Mutations in a nanobody against Staphostatin B

The target is Staphostatin B, from Staphylococcus: MDKININVKYLESLSKAEEELLNHFKGEWISQDDSLSVNIRILFAEPSDLEDIYDIKTISTTDNELTLSQTSTQDFVVCLKKKDLQHISYEVMDIEGIGSSKPYLLEKG

The starting binder, a nanobody numbered sequentially along its chain: DVQLVESGGGLVQPGGSLRLSCAASESLTRYNLMAWYRQGPGEQRELVAVIFGGGDSNYADSVKGRFTISRDNAKNMVYLLMSNLRPEDTAVYYCNRGRNEPWGQGTQVTVSS

A model of the two together, with the target as the first chain:
């Protein structure tokens, strides 16, 4: 099983609805075939020893979508979509390059 | 900060093969992708291949069918197997996690008769 950690920097400016959507993504999410685990954490302070910190690029409560980018690069974004209470989709989208990852349907672990 | 060290470059004749290596100072599972870039003389760095956290990969059209990106999470290594090399593949090759500063020193690949 491949394991990915996504550390999302908290934004104080989020609306209550946006915070609820962000909180939905927290935790461990596992693909149906158990080949991939994605663990999503919210960081309230930036530890100096973490390098995989993501900023929220967009959050849409209408589309149930969250996009994340690393502070130092714009080539790829992580796109998370809420599908239902127990499922999300995860995709790494290539903005200007050779193509995006396949989308993964993940179940709450 | 993660350190990435490229190696395995060299001089090879057209049609030859090389395997490039990228040693990471930290676990590769901290990243949602790893990629190889190359920069020819007087050119910008271009994305050549990417391997995503789920194990799928994509390639630039110019190298499809000739290059294979892979990784070994246990050894914190990313590889680029290059086959059927052409003179236009001559470049300094870099591994990176998505155009993230700083870049390593790279490894020179020269394809020449």
């Amino acid at each position: 099983m491949d394991k990915i950690n996504i550390n999302v920097k908290y934004l104080e400016s989020l609306s209550k609805a946006e915070e609820e959507l962000l909180n939905h993504f927290k935790g461990e999410w596992i693909s149906q075939d158990d080949s991939l685990s994605v663990n999503i954490r919210i960081l309230f302070a930036e530890p100096s020893d973490l390098e995989d910190i993501y900023d929220i690029k967009t959050i849409s409560t209408t589309d149930n979508e969250l996009t994340l980018s690393q502070t130092s690069t714009q080539d790829f974004v992580v796109c998370l979509k809420k599908k239902d209470l127990q499922h999300i989709s995860y995709e790494v989208m290539d903005i200007e390059g050779i193509g995006s990852s396949k989308p993964y349907l993940l179940e709450k672990g | 900060d993660v350190q990435l060290v490229e190696s395995g470059g060299g001089l090879v004749q057209p049609g030859g093969s090389l395997r490039l290596s990228c040693a990471a100072s930290e676990s590769l599972t901290r990243y949602n992708l790893m990629a190889w870039y190359r920069q020819g003389p007087g050119e910008q760095r271009e994305l050549v291949a990417v391997i995503f956290g789920g194990g799928d990969s994509n390639y630039a059209d110019s190298v499809k069918g000739r290059f294979t990106i892979s990784r070994d999470n246990a050894k914190n290594m990313v590889y680029l197997l290059m086959s059927n090399l052409r003179p236009e593949d001559t470049a300094v090759y870099y591994c990176n996690r998505g155009r993230n500063e700083p870049w390593g020193q790279g490894t020179q690949v020269t394809v020449s008769s």

All structures and outcomes here are computed predictions, not experimental measurements.

Problem 1. Does the R97H/R99I variant, altered in CDR3, enhance binding of the starting nanobody to the target?

Solution. No, predicted binding falls sharply. Binder R97 forms a salt bridge with target E51, and binder R99 with target D75. Neither mostly neutral histidine nor isoleucine can replace that charge, and the variant cannot be placed reliably. The individual effects are unresolved, and the starting design remains the running best.

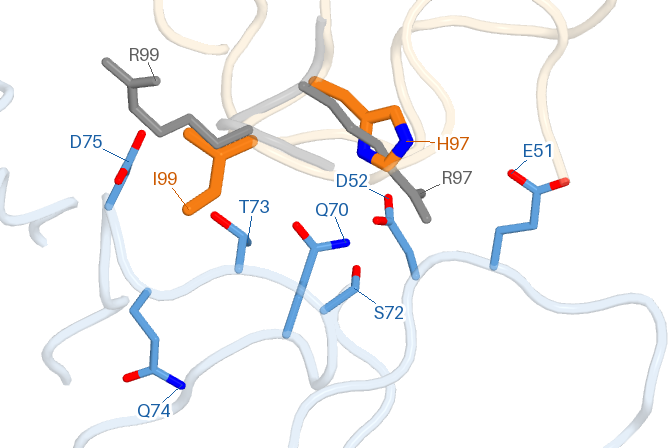
R97H and R99I overlaid on the earlier pose near target E51 and D75, with old side chains gray, new ones orange and target residues blue. The close-ups each come from a single predicted structure, whose polar contacts are dashed; the discussion ignores those that don't recur across predictions.

Problem 2. Claim: the N32G variant, in CDR1, is a better binder than the running best. Agree or disagree?

Solution. Disagree; it is predicted to bind worse. Binder N32 hydrogen-bonds to target Y54, whereas glycine only grazes target I4. Losing the amide and its bond probably explains the decline.

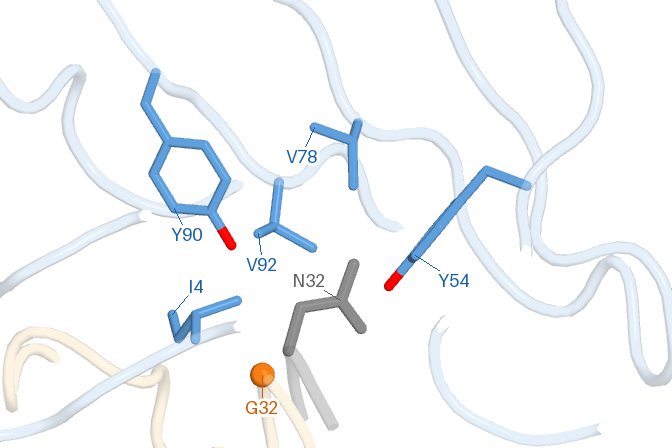
N32G beside target I4, Y54 and Y90.

Problem 3. Would F52E, in CDR2, tighten or loosen the grip on the target?

Solution. Loosen it greatly, the prediction says. The ring of binder F52 rests against target F76, V92, S100 and S101. Glutamate gives no dependable arrangement of the complex, plausibly because it trades a broad nonpolar surface for a charge that is costly to bury.

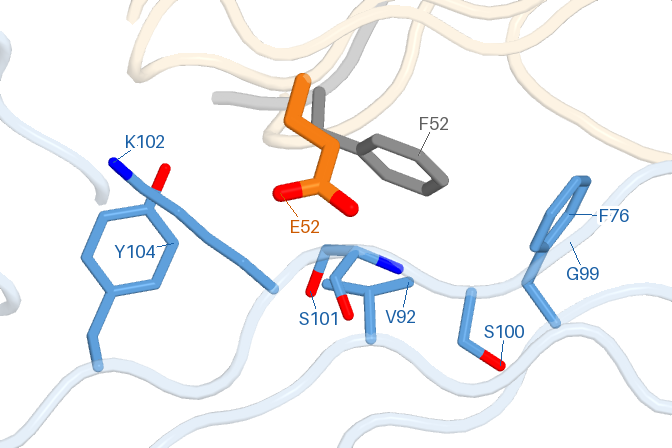
F52E overlaid on the earlier pose near target F76, V92 and S101.

Problem 4. Does the F52T variant enhance binding to the target?

Solution. No, it greatly reduces predicted binding, and its position on the target is uncertain. Threonine is uncharged, but probably too short to span target F76, V92 and S101 as phenylalanine does.

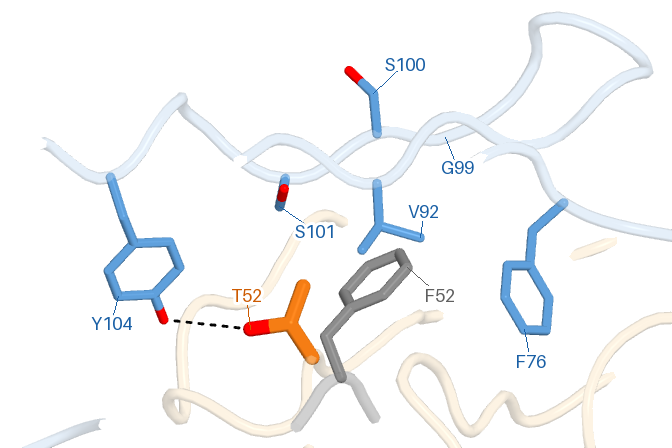
F52T with target F76, V92, S100 and S101.

Problem 5. Claim: the G54D variant, in CDR2, is a better binder than the running best. Agree or disagree?

Solution. Disagree; it is expected to bind far worse. Binder G54 just brushes target D2, L36 and Y104, and the variant has no trustworthy binding mode. Aspartate may crowd this spot, repel target D2 or strain a turn that needs glycine.

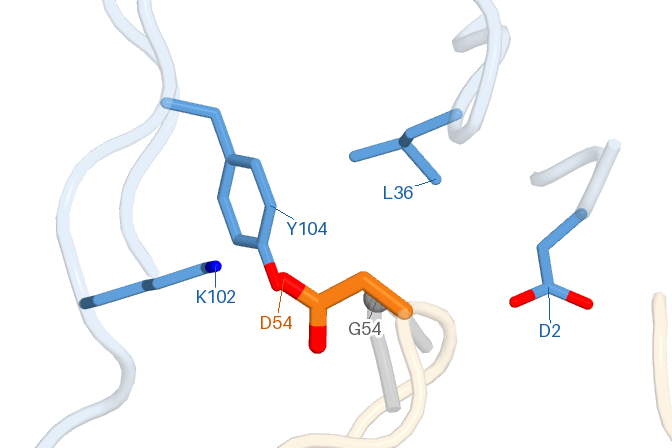
G54D overlaid on the earlier pose near target D2, L36 and Y104.

Problem 6. Would D56E, in CDR2, tighten or loosen the modelled grip?

Solution. Loosen it considerably. Binder D56 lies against target S101 and hydrogen-bonds to target Y104 and the backbone of target K102. Glutamate keeps the charge, yet the complex cannot be modelled reliably. Its extra carbon may push the carboxylate out of position, suggesting that geometry matters more than charge alone.

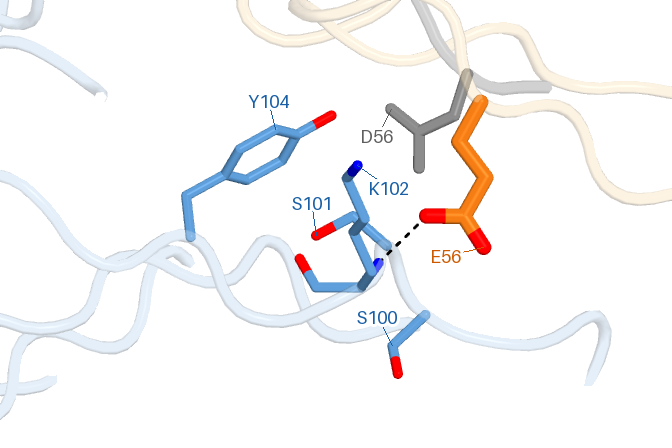
D56E beside target S101, K102 and Y104.

Problem 7. Does the Y31D/N32W variant, in CDR1, enhance binding?

Solution. No, computed binding is much weaker, with no clear placement on the target. Binder Y31 lightly touches target E51 and D52, which could repel an aspartate. Tryptophan replaces the amide that bonds to target Y54 with a bulky ring. Either mutation could be responsible.

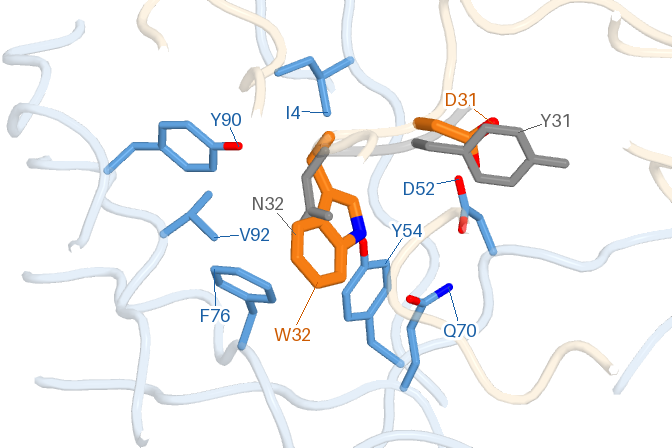
Y31D and N32W overlaid on the earlier pose near target D52 and Y54.

Problem 8. Claim: the R99Y variant is a better binder than the running best. Agree or disagree?

Solution. Disagree; it is predicted to be about equal, so R99 stays. Tyrosine still leans on target D75 but gives up the salt bridge. Elsewhere, binder R30 pairs with target D52 and the binder's G53 and G54 backbone gains hydrogen bonds, while binder N73 loses its bond to target D2. The salt bridge at position 99 seems dispensable, though these shifts may compensate for it.

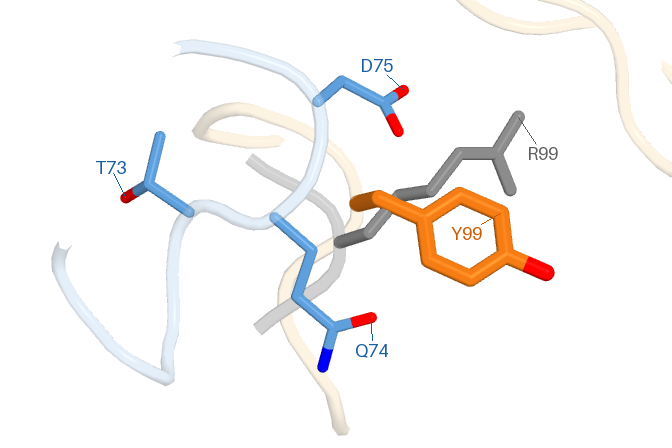
R99Y with target T73, Q74 and D75.

Problem 9. Would N58G, in CDR2, tighten or loosen the grip?

Solution. Loosen it, by prediction. Binder N58 sits against target I98 and G99 and hydrogen-bonds to the backbone of target G99 and S100. Glycine keeps only a faint touch on I98, and binder D56 loses its bond to target Y104. New contacts from binder T29, F52 and G54 apparently cannot make up for the missing amide.

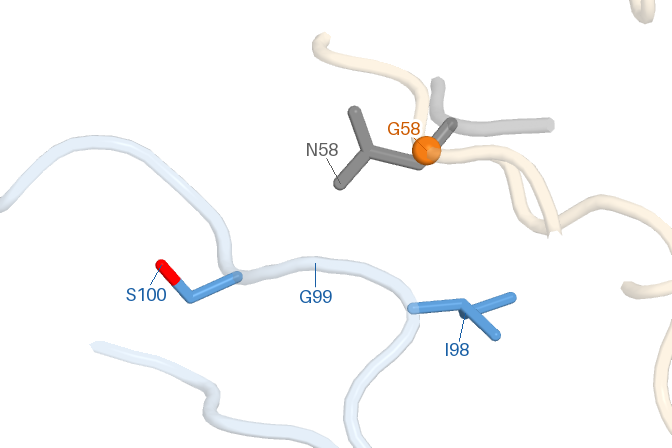
N58G beside target I98, G99 and S100.

Problem 10. Does the F52K/D56P variant enhance binding?

Solution. No, it is predicted to reduce binding severely, and no convincing complex emerges. Lysine puts a charge where the ring met target F76 and V92, while proline cannot form aspartate's bonds to target K102 and Y104. Both positions have proved sensitive on their own, so either may suffice.

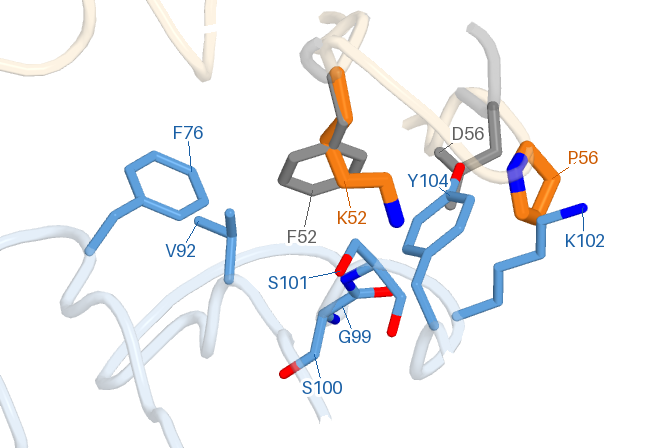
F52K and D56P overlaid on the earlier pose near target F76, V92, K102 and Y104.

Problem 11. Claim: the R30N/R97H variant, altered in CDR1 and CDR3, is a better binder than the running best. Agree or disagree?

Solution. Disagree; its predicted binding is far worse and its docking uncertain. Binder R30 skims target N5, E51 and D52, and binder R97 pairs with E51, so both mutations strip positive charge from beside an acidic loop. R97H also appears in trial 1, which casts suspicion on it, but neither trial isolates it.

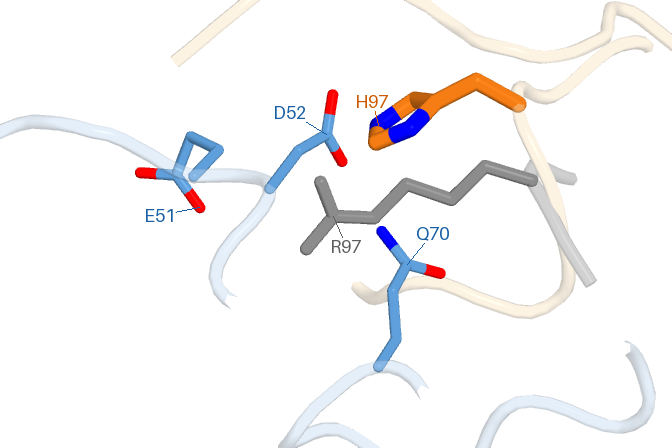
R97H with target E51, D52 and Q70.

Problem 12. Would T29S, in CDR1, tighten or loosen the grip?

Solution. Tighten it, according to the prediction. Binder T29 only grazes target K3 and I4, whereas serine nestles against target D2 and forms a backbone-to-backbone hydrogen bond with K3. Shedding a methyl group may let the loop approach this strand. Binder R30 also gains a salt bridge with target D52, though binder L47 slips off target F76. The T29S design becomes the running best.

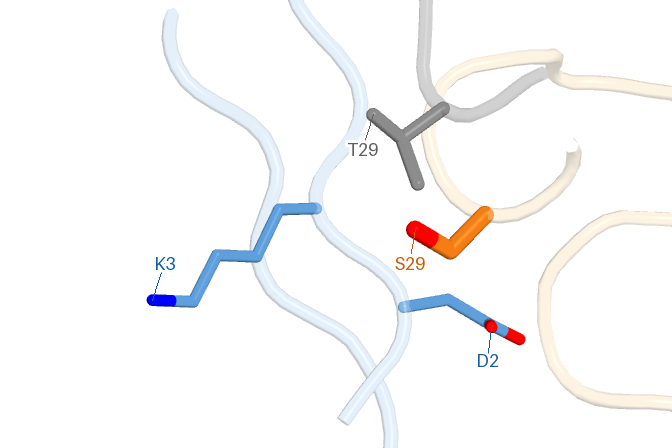
T29S beside target D2 and K3.

Problem 13. Does adding D56K to the running best enhance binding?

Solution. No, it reduces predicted binding. Lysine lies along target S101 and K102 and bonds to the backbone of target S100, but aspartate's hydrogen bonds to K102 and target Y104 are gone. The charge reversal costs less than D56E does in the starting design, again pointing to fit more than charge.

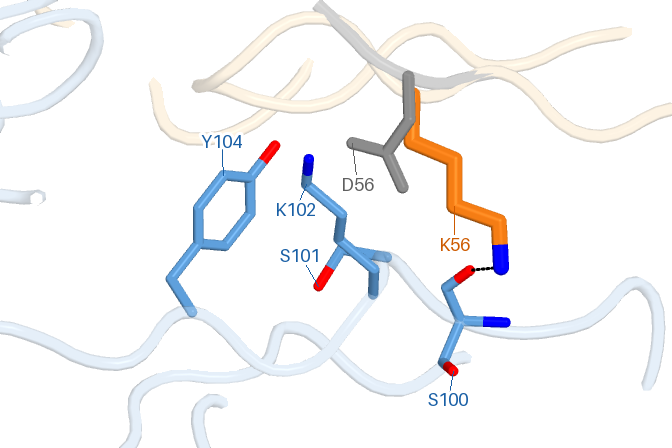
D56K with target S100, S101, K102 and Y104.

Problem 14. Claim: the G53V/E101A variant, altered in CDR2 and CDR3, is a better binder than the running best. Agree or disagree?

Solution. Agree, it is predicted to bind better. Binder G53 offers only a backbone hydrogen bond to target Y104. Valine fills the space among target D2, I4, L36 and Y104, and binder G54 takes over the bond. Binder E101 has no lasting contact, and alanine just brushes target S72. Binder N32 gains contact with target V92, while binder R99 swaps its salt bridge to target D75 for a backbone bond.

Valine's nonpolar contacts are an appealing explanation, but removing an acid near an acidic target may help too, and the mutations are not tested apart. Both join T29S in the running best.

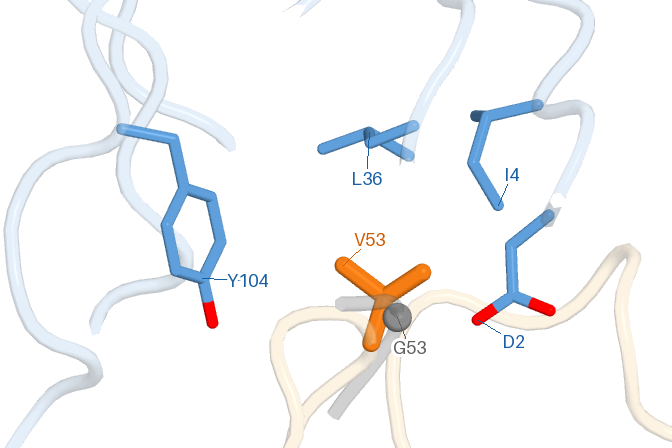
G53V among target D2, I4, L36 and Y104.

Problem 15. Would D56M with N100H, in CDR2 and CDR3, tighten or loosen the grip?

Solution. Loosen it markedly, as modelled. Methionine still touches target S101 and K102 but loses the hydrogen bonds to K102 and target Y104. Binder N100 skims target S72 and Q74, whereas H100 bonds to target D75, and binder Y37 loses its own bond to D75. The other position 56 trials make D56M a suspect, though N100H may contribute.

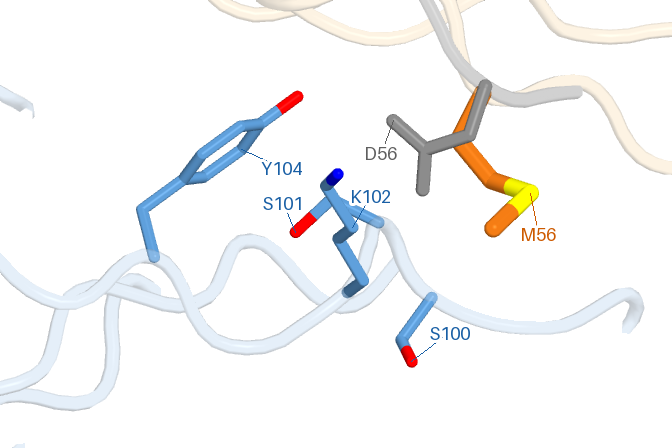
D56M beside target S101, K102 and Y104.

Problem 16. Does the L33N variant, in CDR1, enhance binding?

Solution. Yes, it enhances predicted binding. Leucine and asparagine both rest against target F76, so the local contact does not explain the gain. Small shifts may: binder A35 now reaches target F76, binder V53 target Y90 and binder R97 target T73, and binder D1 no longer sits near the like-charged target E51. Binder V53 and D56 lose some close contact with target Y104. L33N is carried into the running best.

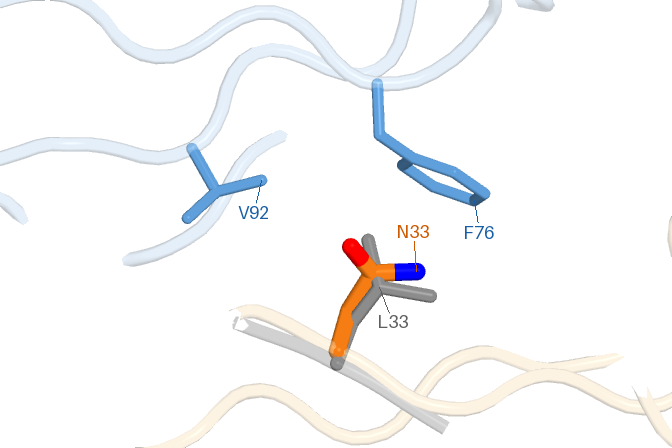
L33N with target F76 and V92.

Problem 17. Claim: the F52L variant is a better binder than the running best. Agree or disagree?

Solution. Disagree; it is expected to bind far worse, with no reliable orientation on the target. Leucine is hydrophobic, yet fares poorly like the polar replacements. The site formed by target F76, V92, S100 and S101 seems to need the size and flat shape of the ring.

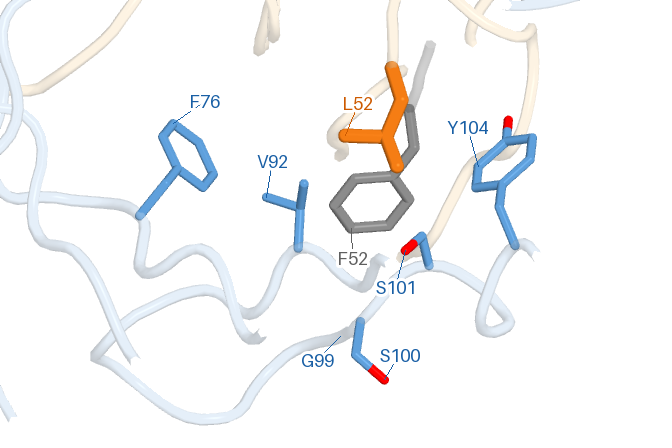
F52L beside target F76, V92, S100 and S101.

Problem 18. Would N32Y tighten or loosen the grip?

Solution. Loosen it greatly, the calculation suggests. In the running best, binder N32 hydrogen-bonds to target Y54 and Y90 and touches target V92. With tyrosine the complex cannot be placed dependably, perhaps because the ring is too large. Together with N32G and the N32W combination, this points to a compact polar side chain here.

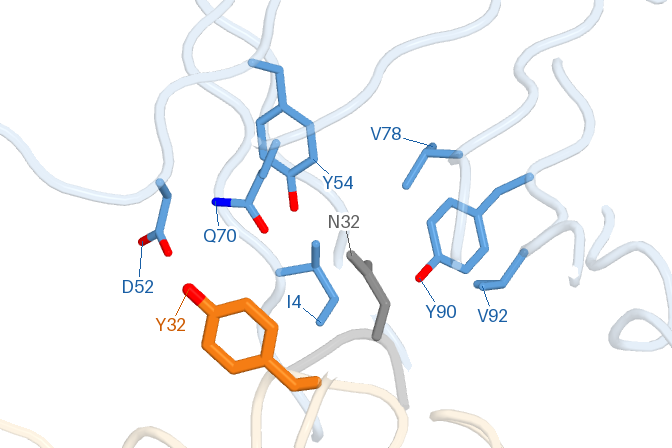
N32Y overlaid on the earlier pose near target Y54, Y90 and V92.

Problem 19. Does the N58D/Y59I variant, in CDR2, enhance binding?

Solution. No, predicted binding drops steeply. Aspartate keeps asparagine's contact with target I98 and G99 and its bond to the target S100 backbone, but loses the bond to G99, plausibly because it lacks the amide's hydrogen donor. Binder position 59 only grazes I98 with either side chain. Binder D56 also loses its bond to target Y104, and binder D1 again nears target E51. N58D is the likelier cause, but is not isolated.

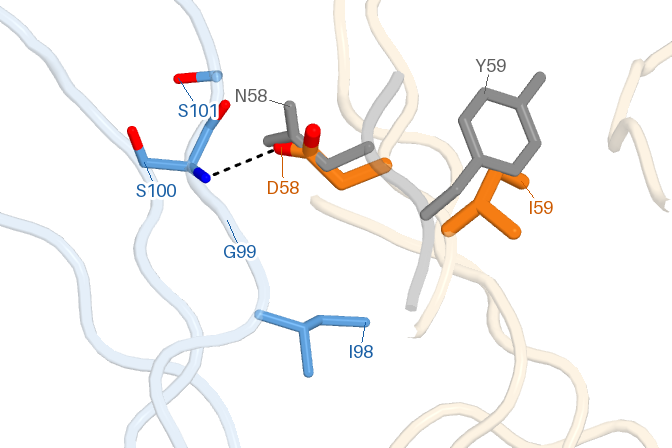
N58D and Y59I with target I98, G99 and S100.

The best design overall carries T29S, L33N, G53V and E101A, and is predicted to bind far better than the start, with a confidently modelled interface: DVQLVESGGGLVQPGGSLRLSCAASESLSRYNNMAWYRQGPGEQRELVAVIFVGGDSNYADSVKGRFTISRDNAKNMVYLLMSNLRPEDTAVYYCNRGRNAPWGQGTQVTVSS

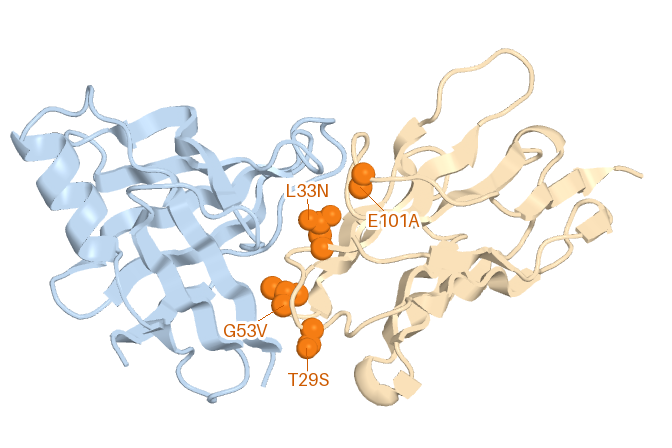
The whole final complex, with the target pale blue, the binder pale orange and side chains that differ from the start as orange spheres.

Against this target, the predictions favor a CDR2 built around phenylalanine at binder position 52, covering target F76 and V92. They favor short hydrogen-bonding side chains nearby: binder D56 for target K102 and Y104, binder N58 for the backbone of target G99 and S100, and binder N32 for target Y54 and Y90. Serine at binder position 29 suits the target strand at D2 and K3, and asparagine is preferred to leucine at 33. Valine at 53, facing target I4 and L36, and alanine at 101 are favored as a pair. The arginines at binder positions 30 and 97 appear worth keeping, although neither is tested alone, while position 99 tolerates tyrosine.

The predictions argue against replacing the ring at 52, even with leucine, putting aspartate in place of glycine at 54, lengthening or reversing the charge of the side chain at 56, removing the amide at 58, and using glycine or a large aromatic residue at 32.